The target is a phage protein from unclassified Caudoviricetes.

Target sequence: MTKQQLVTKWENLIKAETGETVKCSLNGEDKLNVKCSELGQFFINGFFAVYGKKCEFVTGGLVVELD

Starting nanobody, numbered sequentially rather than by an antibody scheme: EVQLQASGGGLVQAGGSLRLSCAASGRTFPPEIMAWFRQAPGKEREFVTAIDMNTGYTSYTDSVKGRFTISRDNAKNTVYLEMNSLKPEDTAVYYCATIVLYVVGPSRSLRYKIYWGQGTQVTVSS

Predicted starting complex, target first:
């Protein structure tokens, strides 16, 4: 699975599971940048918590630690 | 059912400060996310700030960053909004809200519901 395919997989899953449309990118080895609204930060954090992933709030979105 | 009571509004001169509070009560759950929204005359209700009551993570709309601070008291299910360096543009009815997240179905889809409190008027005179 390419990096772009992985990014698209996460974008689609977030949309399907939360209803939030987001833009993602990979940052190096194991981090996913998620660009979203301020309210979206809370919903996406909740989504990733269901998947056991930790997030950090940043300006404009989140940074997610992937395993 | 969740009930939210916001208080602390009033009239203040530009450059002044106010502290709002919002207590959540109800029969069923502690709040996970508490938020402040505001609605100026003739405008739609807009997001101001929120806090995750479990992690302490916060987010602020750009126009209030550096001037407003949200804080929590989990023992009282209460949040506070400290508003400093107030501007006439901050004049609005301020609403407290709680956002409840829950998981449904075998797919574990995430859903949410927003509970709105009564507003409190903040008026900033020039």
């Amino acid at each position: 699975m390419t990096k772009q395919q992985l990014v698209t997989k996460w974008e689609n899953l977030i949309k399907a599971e939360t209803g939030e449309t987001v833009k993602c990118s990979l940052n190096g080895e194991d981090k996913l940048n998620v660009k979203c609204s301020e309210l979206g930060q809370f919903f996406i954090n909740g989504f990733f918590a269901v998947y056991g992933k930790k997030c950090e709030f940043v300006t404009g979105g989140l940074v997610v630690e992937l395993d | 059912e969740v009930q939210l009571q916001a208080s602390g509004g009033g009239l203040v001169q530009a450059g002044g400060s106010l502290r709002l509070s919002c207590a959540a009560s109800g029969r069923t759950f502690p709040p996970e996310i508490m938020a402040w929204f505001r609605q100026a005359p003739g405008k739609e209700r807009e997001f101001v700030t929120a806090i995750d009551m479990n992690t302490g993570y916060t987010s602020y709309t750009d126009s209030v960053k550096g001037r407003f601070t949200i804080s929590r008291d989990n023992a009282k299910n209460t949040v506070y909004l400290e508003m400093n360096s107030l501007k006439p543009e901050d004049t609005a009815v301020y609403y407290c809200a709680t956002i409840v997240l829950y998981v449904v179905g075998p797919s574990r889809s995430l859903r949410y519901k927003i509970y709105w409190g009564q507003g409190t008027q903040v008026t900033v005179s020039s």

All structures, and the effect of each mutation on binding, are inferred from computation rather than measured.

## Trial 1: Tyr57Leu

Tyr57Leu replaces a ring in the binder's CDR2 that rests against target Phe57. Here the mutation keeps predicted binding steady, and the starting design remains the running best. Leucine still meets Phe57, so this contact probably does not require an aromatic partner.

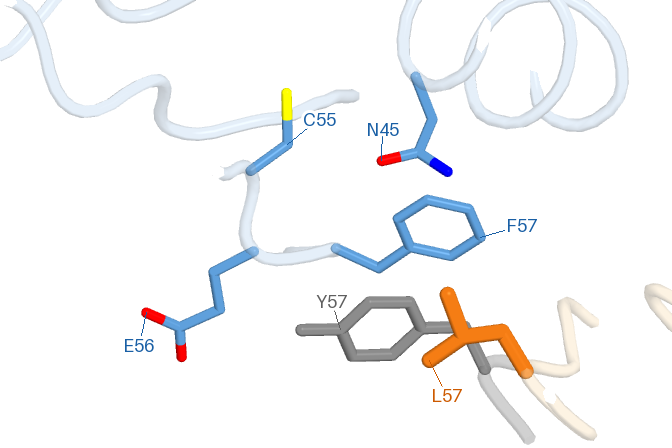
Tyr57Leu, with the old side chain in gray, the new one in orange, and target Asn45, Cys55, Glu56 and Phe57 in blue. Each close-up shows one of several predicted models, with close polar atoms joined by dashes; a bond that most other predictions lack is treated as absent in the text.

## Trial 2: Val103Leu

Val103Leu lengthens a CDR3 side chain that touches target Val50. The short version: likely no change in binding, and valine stays. Leucine reaches the same partner and no other, so its extra carbon seems to add little.

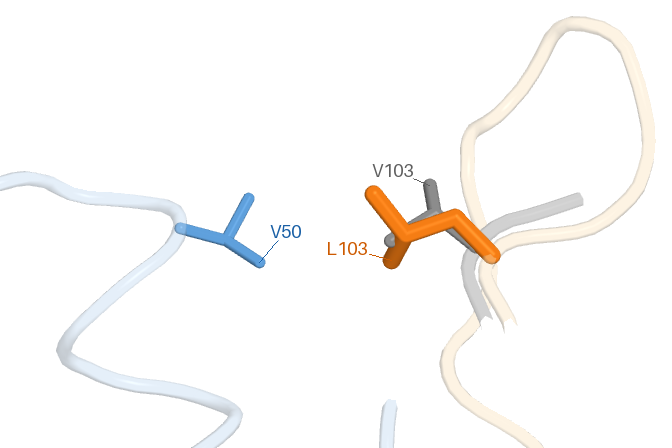
Val103Leu beside target Val50.

## Trial 3: Ile33Gly

Ile33Gly removes a CDR1 side chain that lies against target Phe42. Predicted affinity turns out lower, and the mutation is dropped. The variant cannot be placed reliably on the target. Glycine plausibly takes hydrophobic cover from Phe42 and may also loosen the loop.

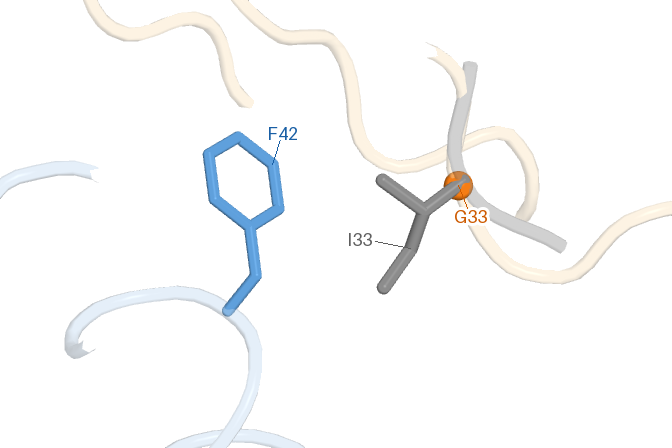
Ile33Gly laid onto the earlier design's pose, with target Phe42.

## Trial 4: Ile51Leu/Ser59Leu

Both mutations fall in CDR2. Ile51 only grazes target Phe42, while Ser59 contacts target Glu38 and Phe42 and hydrogen-bonds to Gln41. Set against the running best, the variant is predicted to bind worse and is discarded. Its binding geometry is uncertain. Leucine cannot supply serine's hydroxyl bond, a possible cause, but the two mutations are not separated.

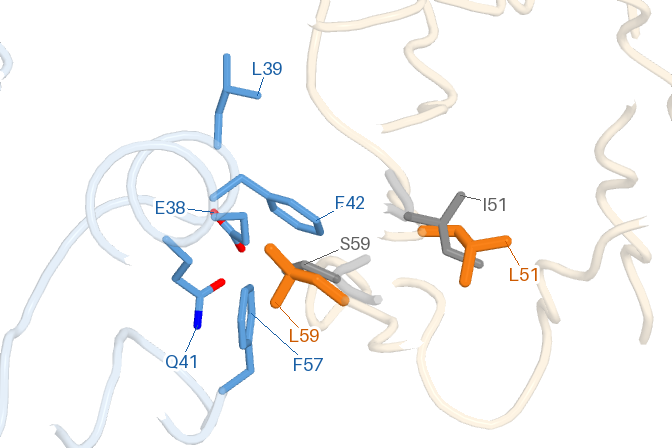
Ile51Leu/Ser59Leu with target Glu38, Leu39, Gln41, Phe42 and Phe57.

## Trial 5: Tyr112Arg

Tyr112Arg puts a positive charge in CDR3, where tyrosine leans on target Phe43. The mutation is expected to make the nanobody bind better, and it joins the running best. Arginine keeps the Phe43 contact and adds a salt bridge to target Glu20 and a hydrogen bond to the backbone of target Thr18. Its long side chain likely suits this spot by combining nonpolar surface with a charged, hydrogen-donating tip.

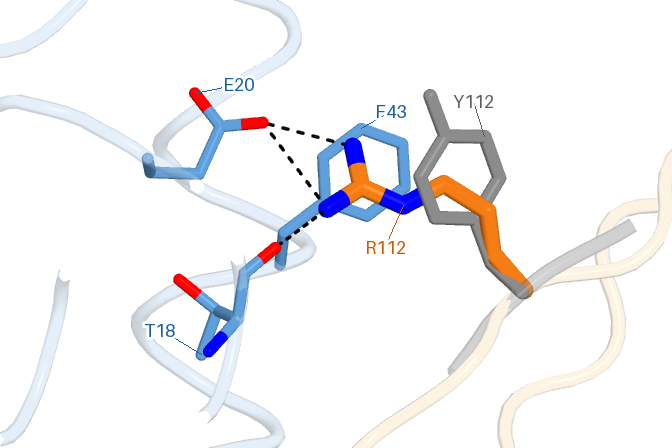
Tyr112Arg with target Thr18, Glu20 and Phe43.

## Trial 6: Asp52Met/Arg112Tyr

Asp52 in CDR2 abuts target Phe42, and Arg112 engages target Thr18, Glu20 and Phe43. Here Asp52Met/Arg112Tyr lowers predicted binding, so neither is kept. Methionine still touches Phe42 and tyrosine Phe43, but arginine's polar bonds vanish, as does a hydrogen bond from binder Tyr57 to the backbone of target Cys55. Undoing the previous gain could explain the decline, leaving methionine's own effect unclear.

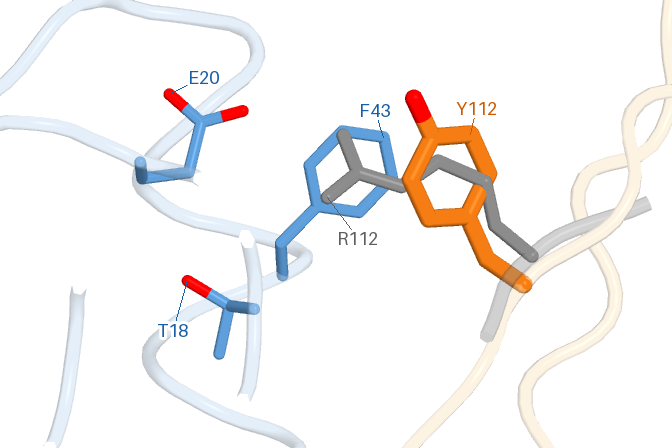
Arg112Tyr with target Thr18, Glu20 and Phe43.

## Trial 7: Asp52Leu/Leu110Asn

Asp52Leu alters the same neighbor of target Phe42. Leu110Asn replaces a CDR3 leucine that nestles against target Thr18, Gly46 and Phe47 and shares a backbone hydrogen bond with Glu17. In short, binding is likely far worse, and both are rejected. No dependable arrangement of the complex emerges. A polar amide may fit poorly in leucine's largely nonpolar site, although losing Asp52 could also contribute.

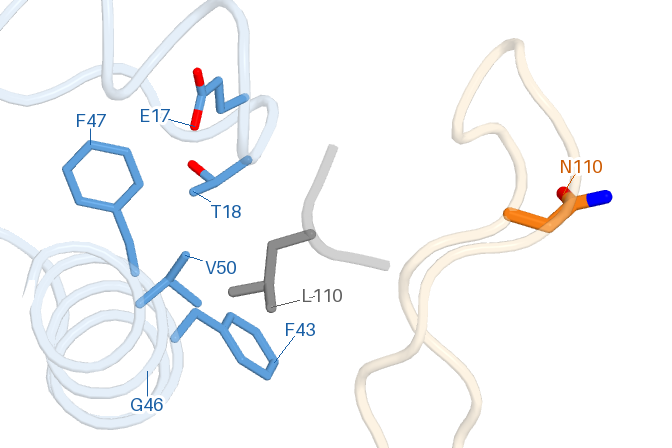
Leu110Asn laid onto the earlier design's pose, with target Glu17, Thr18, Phe43, Gly46, Phe47 and Val50.

## Trial 8: Ile114Tyr

Ile114Tyr enlarges a CDR3 residue that has no consistent contact with the target. Modelled affinity turns out higher, and Tyr114 is carried forward with Arg112. The tyrosine just brushes target Leu39 and Phe43. It may cover the edge of that hydrophobic patch, though such light contact explains the gain only weakly.

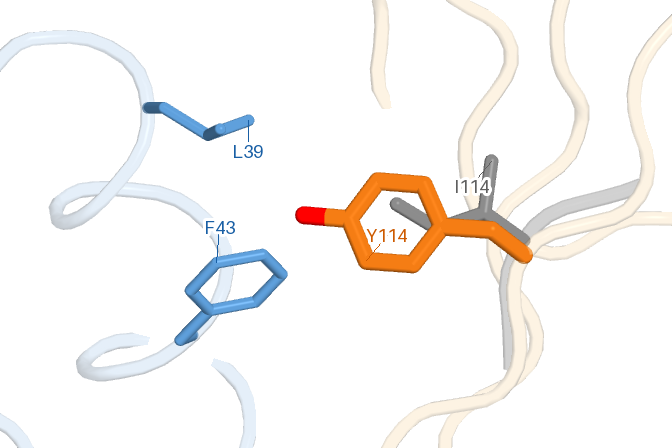
Ile114Tyr with target Leu39 and Phe43.

## Trial 9: Pro106Ser

Pro106Ser replaces a CDR3 proline with no regular partner on the target. Compared with the running best, the variant has equivalent predicted binding and is not adopted. Serine finds no partner either, and proline's rigidity appears dispensable here.

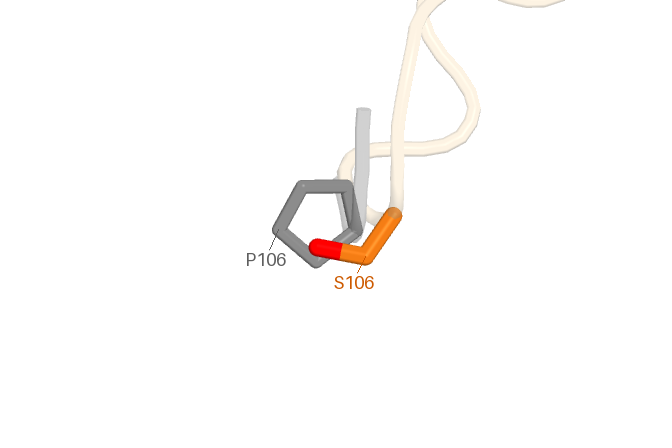
Pro106Ser, with no target residue close enough to draw.

## Trial 10: Ser59Tyr/Tyr114Ile

Ser59Tyr/Tyr114Ile puts a large ring where serine meets target Glu38, Gln41 and Phe42, and removes the ring that skims target Leu39 and Phe43. The pair is expected to make the nanobody bind far worse and is set aside. The variant has no trustworthy placement. Because the otherwise identical design with Ser59 and Ile114 has one, crowding by Tyr59 probably adds to the cost of losing Tyr114.

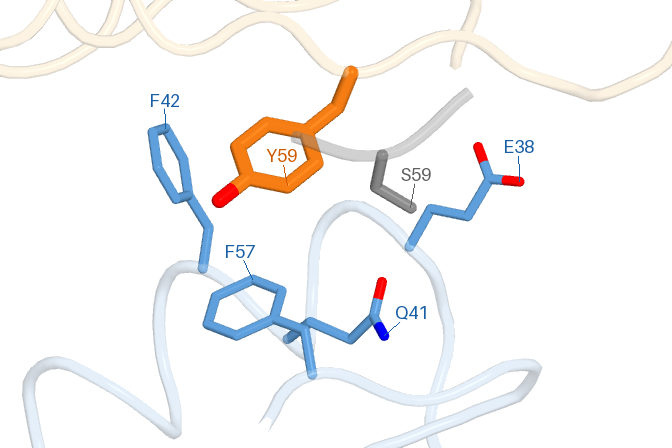
Ser59Tyr with target Glu38, Gln41, Phe42 and Phe57.

## Trial 11: Phe29Pro

Phe29Pro changes a CDR1 residue that makes no lasting target contact. Here predicted binding holds steady, and phenylalanine stays. Proline also remains off the interface. Binder Leu110 loses contact with target Gly46, apparently at little cost.

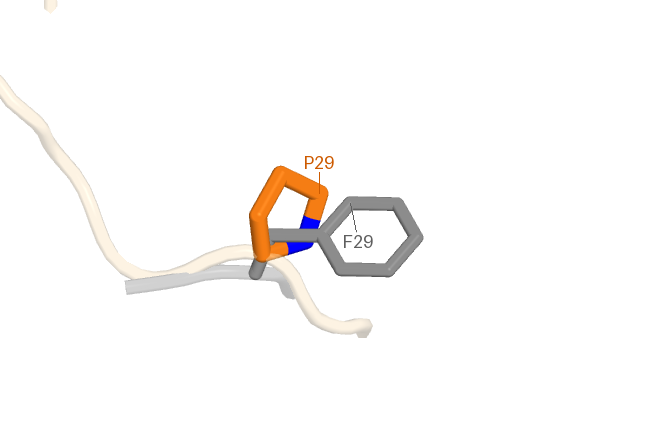
Phe29Pro, with no target residue within drawing range.

## Trial 12: Glu32Tyr

Glu32Tyr trades a charge for a ring at a CDR1 position with no stable target partner. The short version: likely no change in binding, so glutamate is retained. Tyrosine gains no contact, which may explain the result, and binder Leu110 parts from target Phe47 without evident penalty.

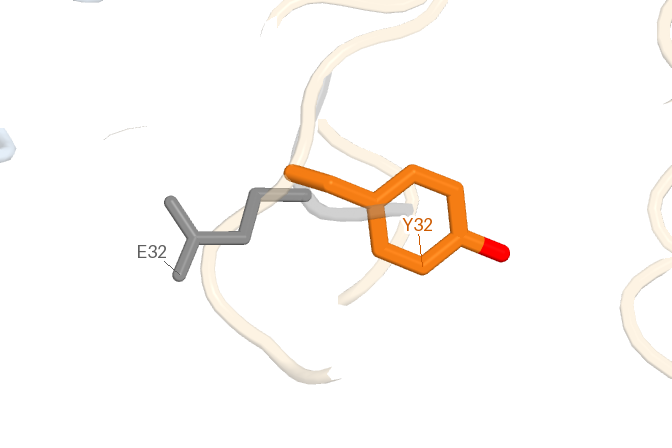
Glu32Tyr, with no target residue near enough to show.

## Trial 13: Ile51Tyr

Ile51Tyr enlarges the CDR2 residue that grazes target Phe42. Computed affinity turns out lower, and isoleucine stays. The new ring still only grazes Phe42, but other contacts shift. Binder Tyr57 now touches target Gln41 and Phe42 and hydrogen-bonds to Gln41 instead of the Cys55 backbone, while binder Leu110 loses target Thr18. The added bulk may reshape CDR2 in a way the new contacts do not repay.

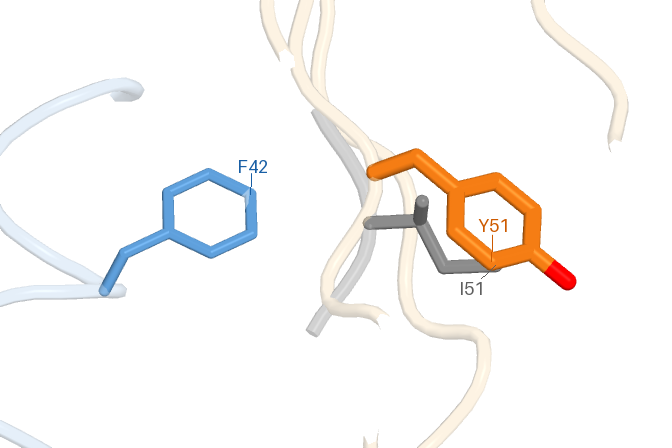
Ile51Tyr with target Phe42.

## Trial 14: Pro31Asn/Tyr57Asn

Pro31 in CDR1 has no persistent target contact, whereas Tyr57 in CDR2 rests on target Phe57 and bonds to the backbone of target Cys55. Against the running best, Pro31Asn/Tyr57Asn is predicted to bind better, and both mutations are carried forward. Asn31 stays off the interface, and Asn57 keeps the Phe57 contact without the hydrogen bond. Binder Leu110 also loses target Phe47. These contacts do not explain the gain, and neither mutation can be credited alone.

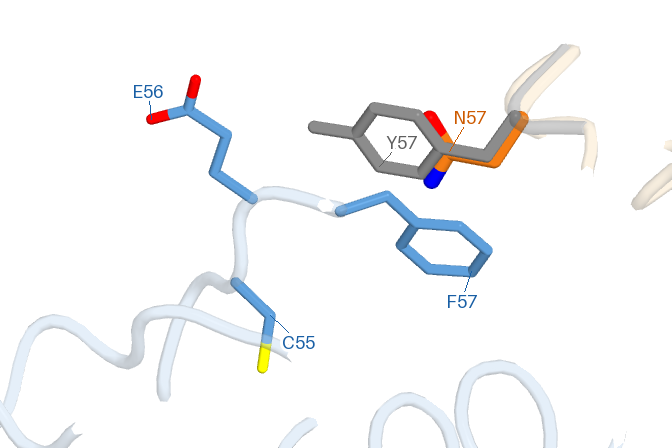
Tyr57Asn with target Cys55, Glu56 and Phe57.

## Trial 15: Arg112Tyr

Arg112Tyr, now on its own, replaces the arginine that engages target Thr18, Glu20 and Phe43. It is expected to make the nanobody bind worse, so arginine remains. Tyrosine holds only Phe43. Elsewhere, binder Leu110 regains target Phe47 but loses Thr18, and framework Phe37 separates from target Leu39. The result mirrors trial 5 and suggests that arginine's polar bonds help seat the binder.

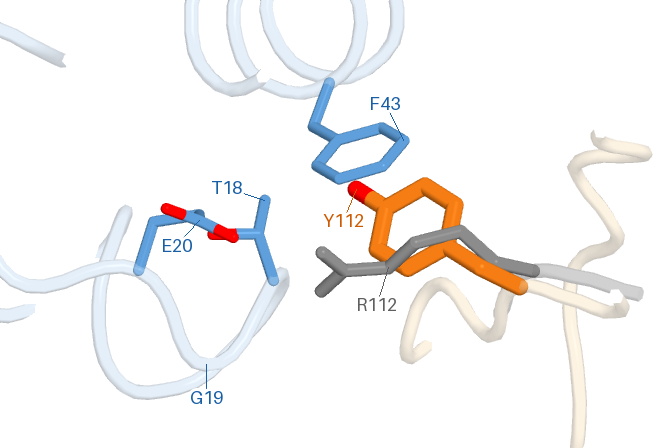
Arg112Tyr with target Thr18, Gly19, Glu20 and Phe43.

## Trial 16: Val100Ile

Val100Ile adds a carbon to a CDR3 residue that does not consistently reach the target. Here predicted binding stays level, and the running best is unchanged. Isoleucine makes no regular contact either, so the extra bulk probably goes unused.

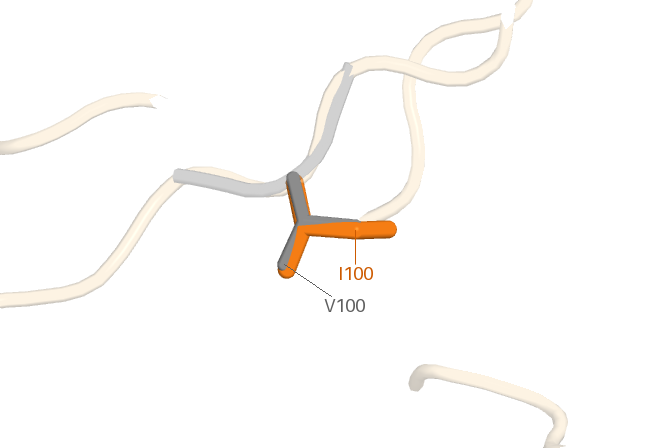
Val100Ile, with no target residue close enough to draw.

## Trial 17: Asp52Phe/Ser109Lys

Asp52 in CDR2 lies against target Phe42, and Ser109 in CDR3 lightly touches target Glu17. The short version for Asp52Phe/Ser109Lys: likely far worse binding, and neither is kept. Phenylalanine contacts target Phe42 and Asn45, while lysine only brushes target Ala16 and Glu17, forming no salt bridge. The contacts do not account for so large a drop. The ring may be too bulky for its site, but either mutation could be responsible.

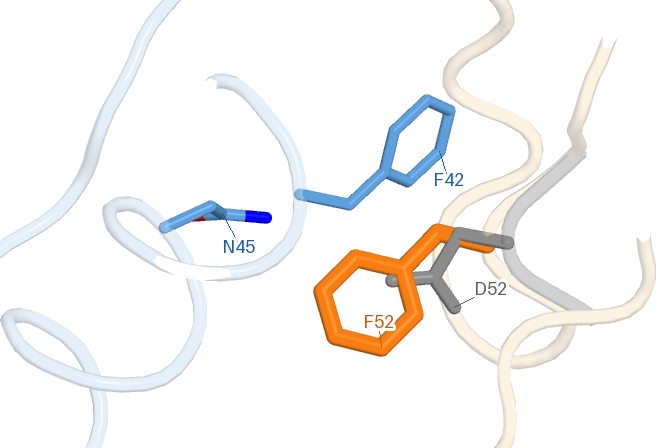
Asp52Phe with target Phe42 and Asn45.

## Trial 18: Pro30Ser

Pro30Ser replaces a CDR1 proline that lacks any sustained target contact. Predicted affinity turns out unchanged, and proline stays. Serine likewise has no partner, suggesting that this part of the loop contributes little to recognition.

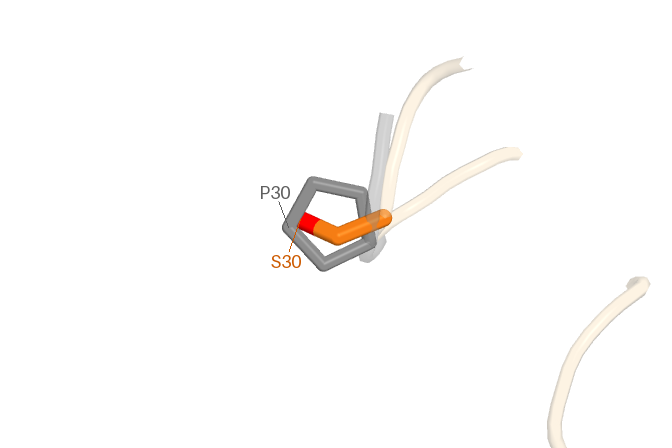
Pro30Ser, with no target residue near enough to show.

## The resulting design

The overall best is the design from trial 14, carrying Pro31Asn/Tyr57Asn/Tyr112Arg/Ile114Tyr. It is predicted to bind far better than the starting nanobody, and its interface is modelled with moderate confidence.

Final sequence: EVQLQASGGGLVQAGGSLRLSCAASGRTFPNEIMAWFRQAPGKEREFVTAIDMNTGNTSYTDSVKGRFTISRDNAKNTVYLEMNSLKPEDTAVYYCATIVLYVVGPSRSLRRKYYWGQGTQVTVSS

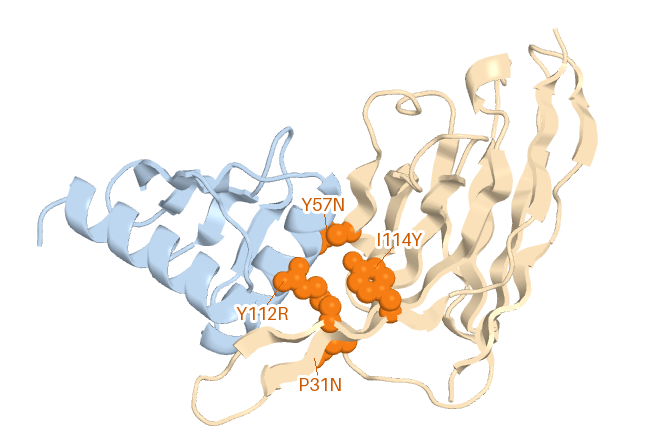
The final complex, with the target in pale blue, the binder in pale orange, and the side chains that differ from the start as orange spheres.

## What the target wants from a binder

The predictions favor covering the target's helical hydrophobic patch of Leu39, Phe42 and Phe43 while making polar bonds at its rim. Binder framework residues Phe37 and Phe47 meet Leu39. Binder Ile33, Ala50, Asp52 and Ser59 surround Phe42, and binder Ile99, Leu101, Leu110 and Arg112 gather on Phe43.

The clearest preference is for arginine at binder position 112, where it touches target Phe43 while bonding to Glu20 and the Thr18 backbone. Tyrosine is favored over isoleucine at 114, and a hydrophobic side chain over glycine at 33. Paired mutations suggest, less firmly, keeping a small hydrogen-bonding residue at 59 and a nonpolar one at 110. Position 57 need not be aromatic, and asparagine there is favored together with Asn31. Binder Asp62 remains near the like charge of target Glu38, a possible repulsion that no trial tests.

The predictions argue against tyrosine at binder positions 51, 59 and 112. Hydrophobic replacements for Asp52 also warrant caution, since each appears in a poorer variant, though always with a second mutation. The substitutions tried at 29, 30, 32, 100, 103 and 106, all away from the central patch, leave predicted binding about the same.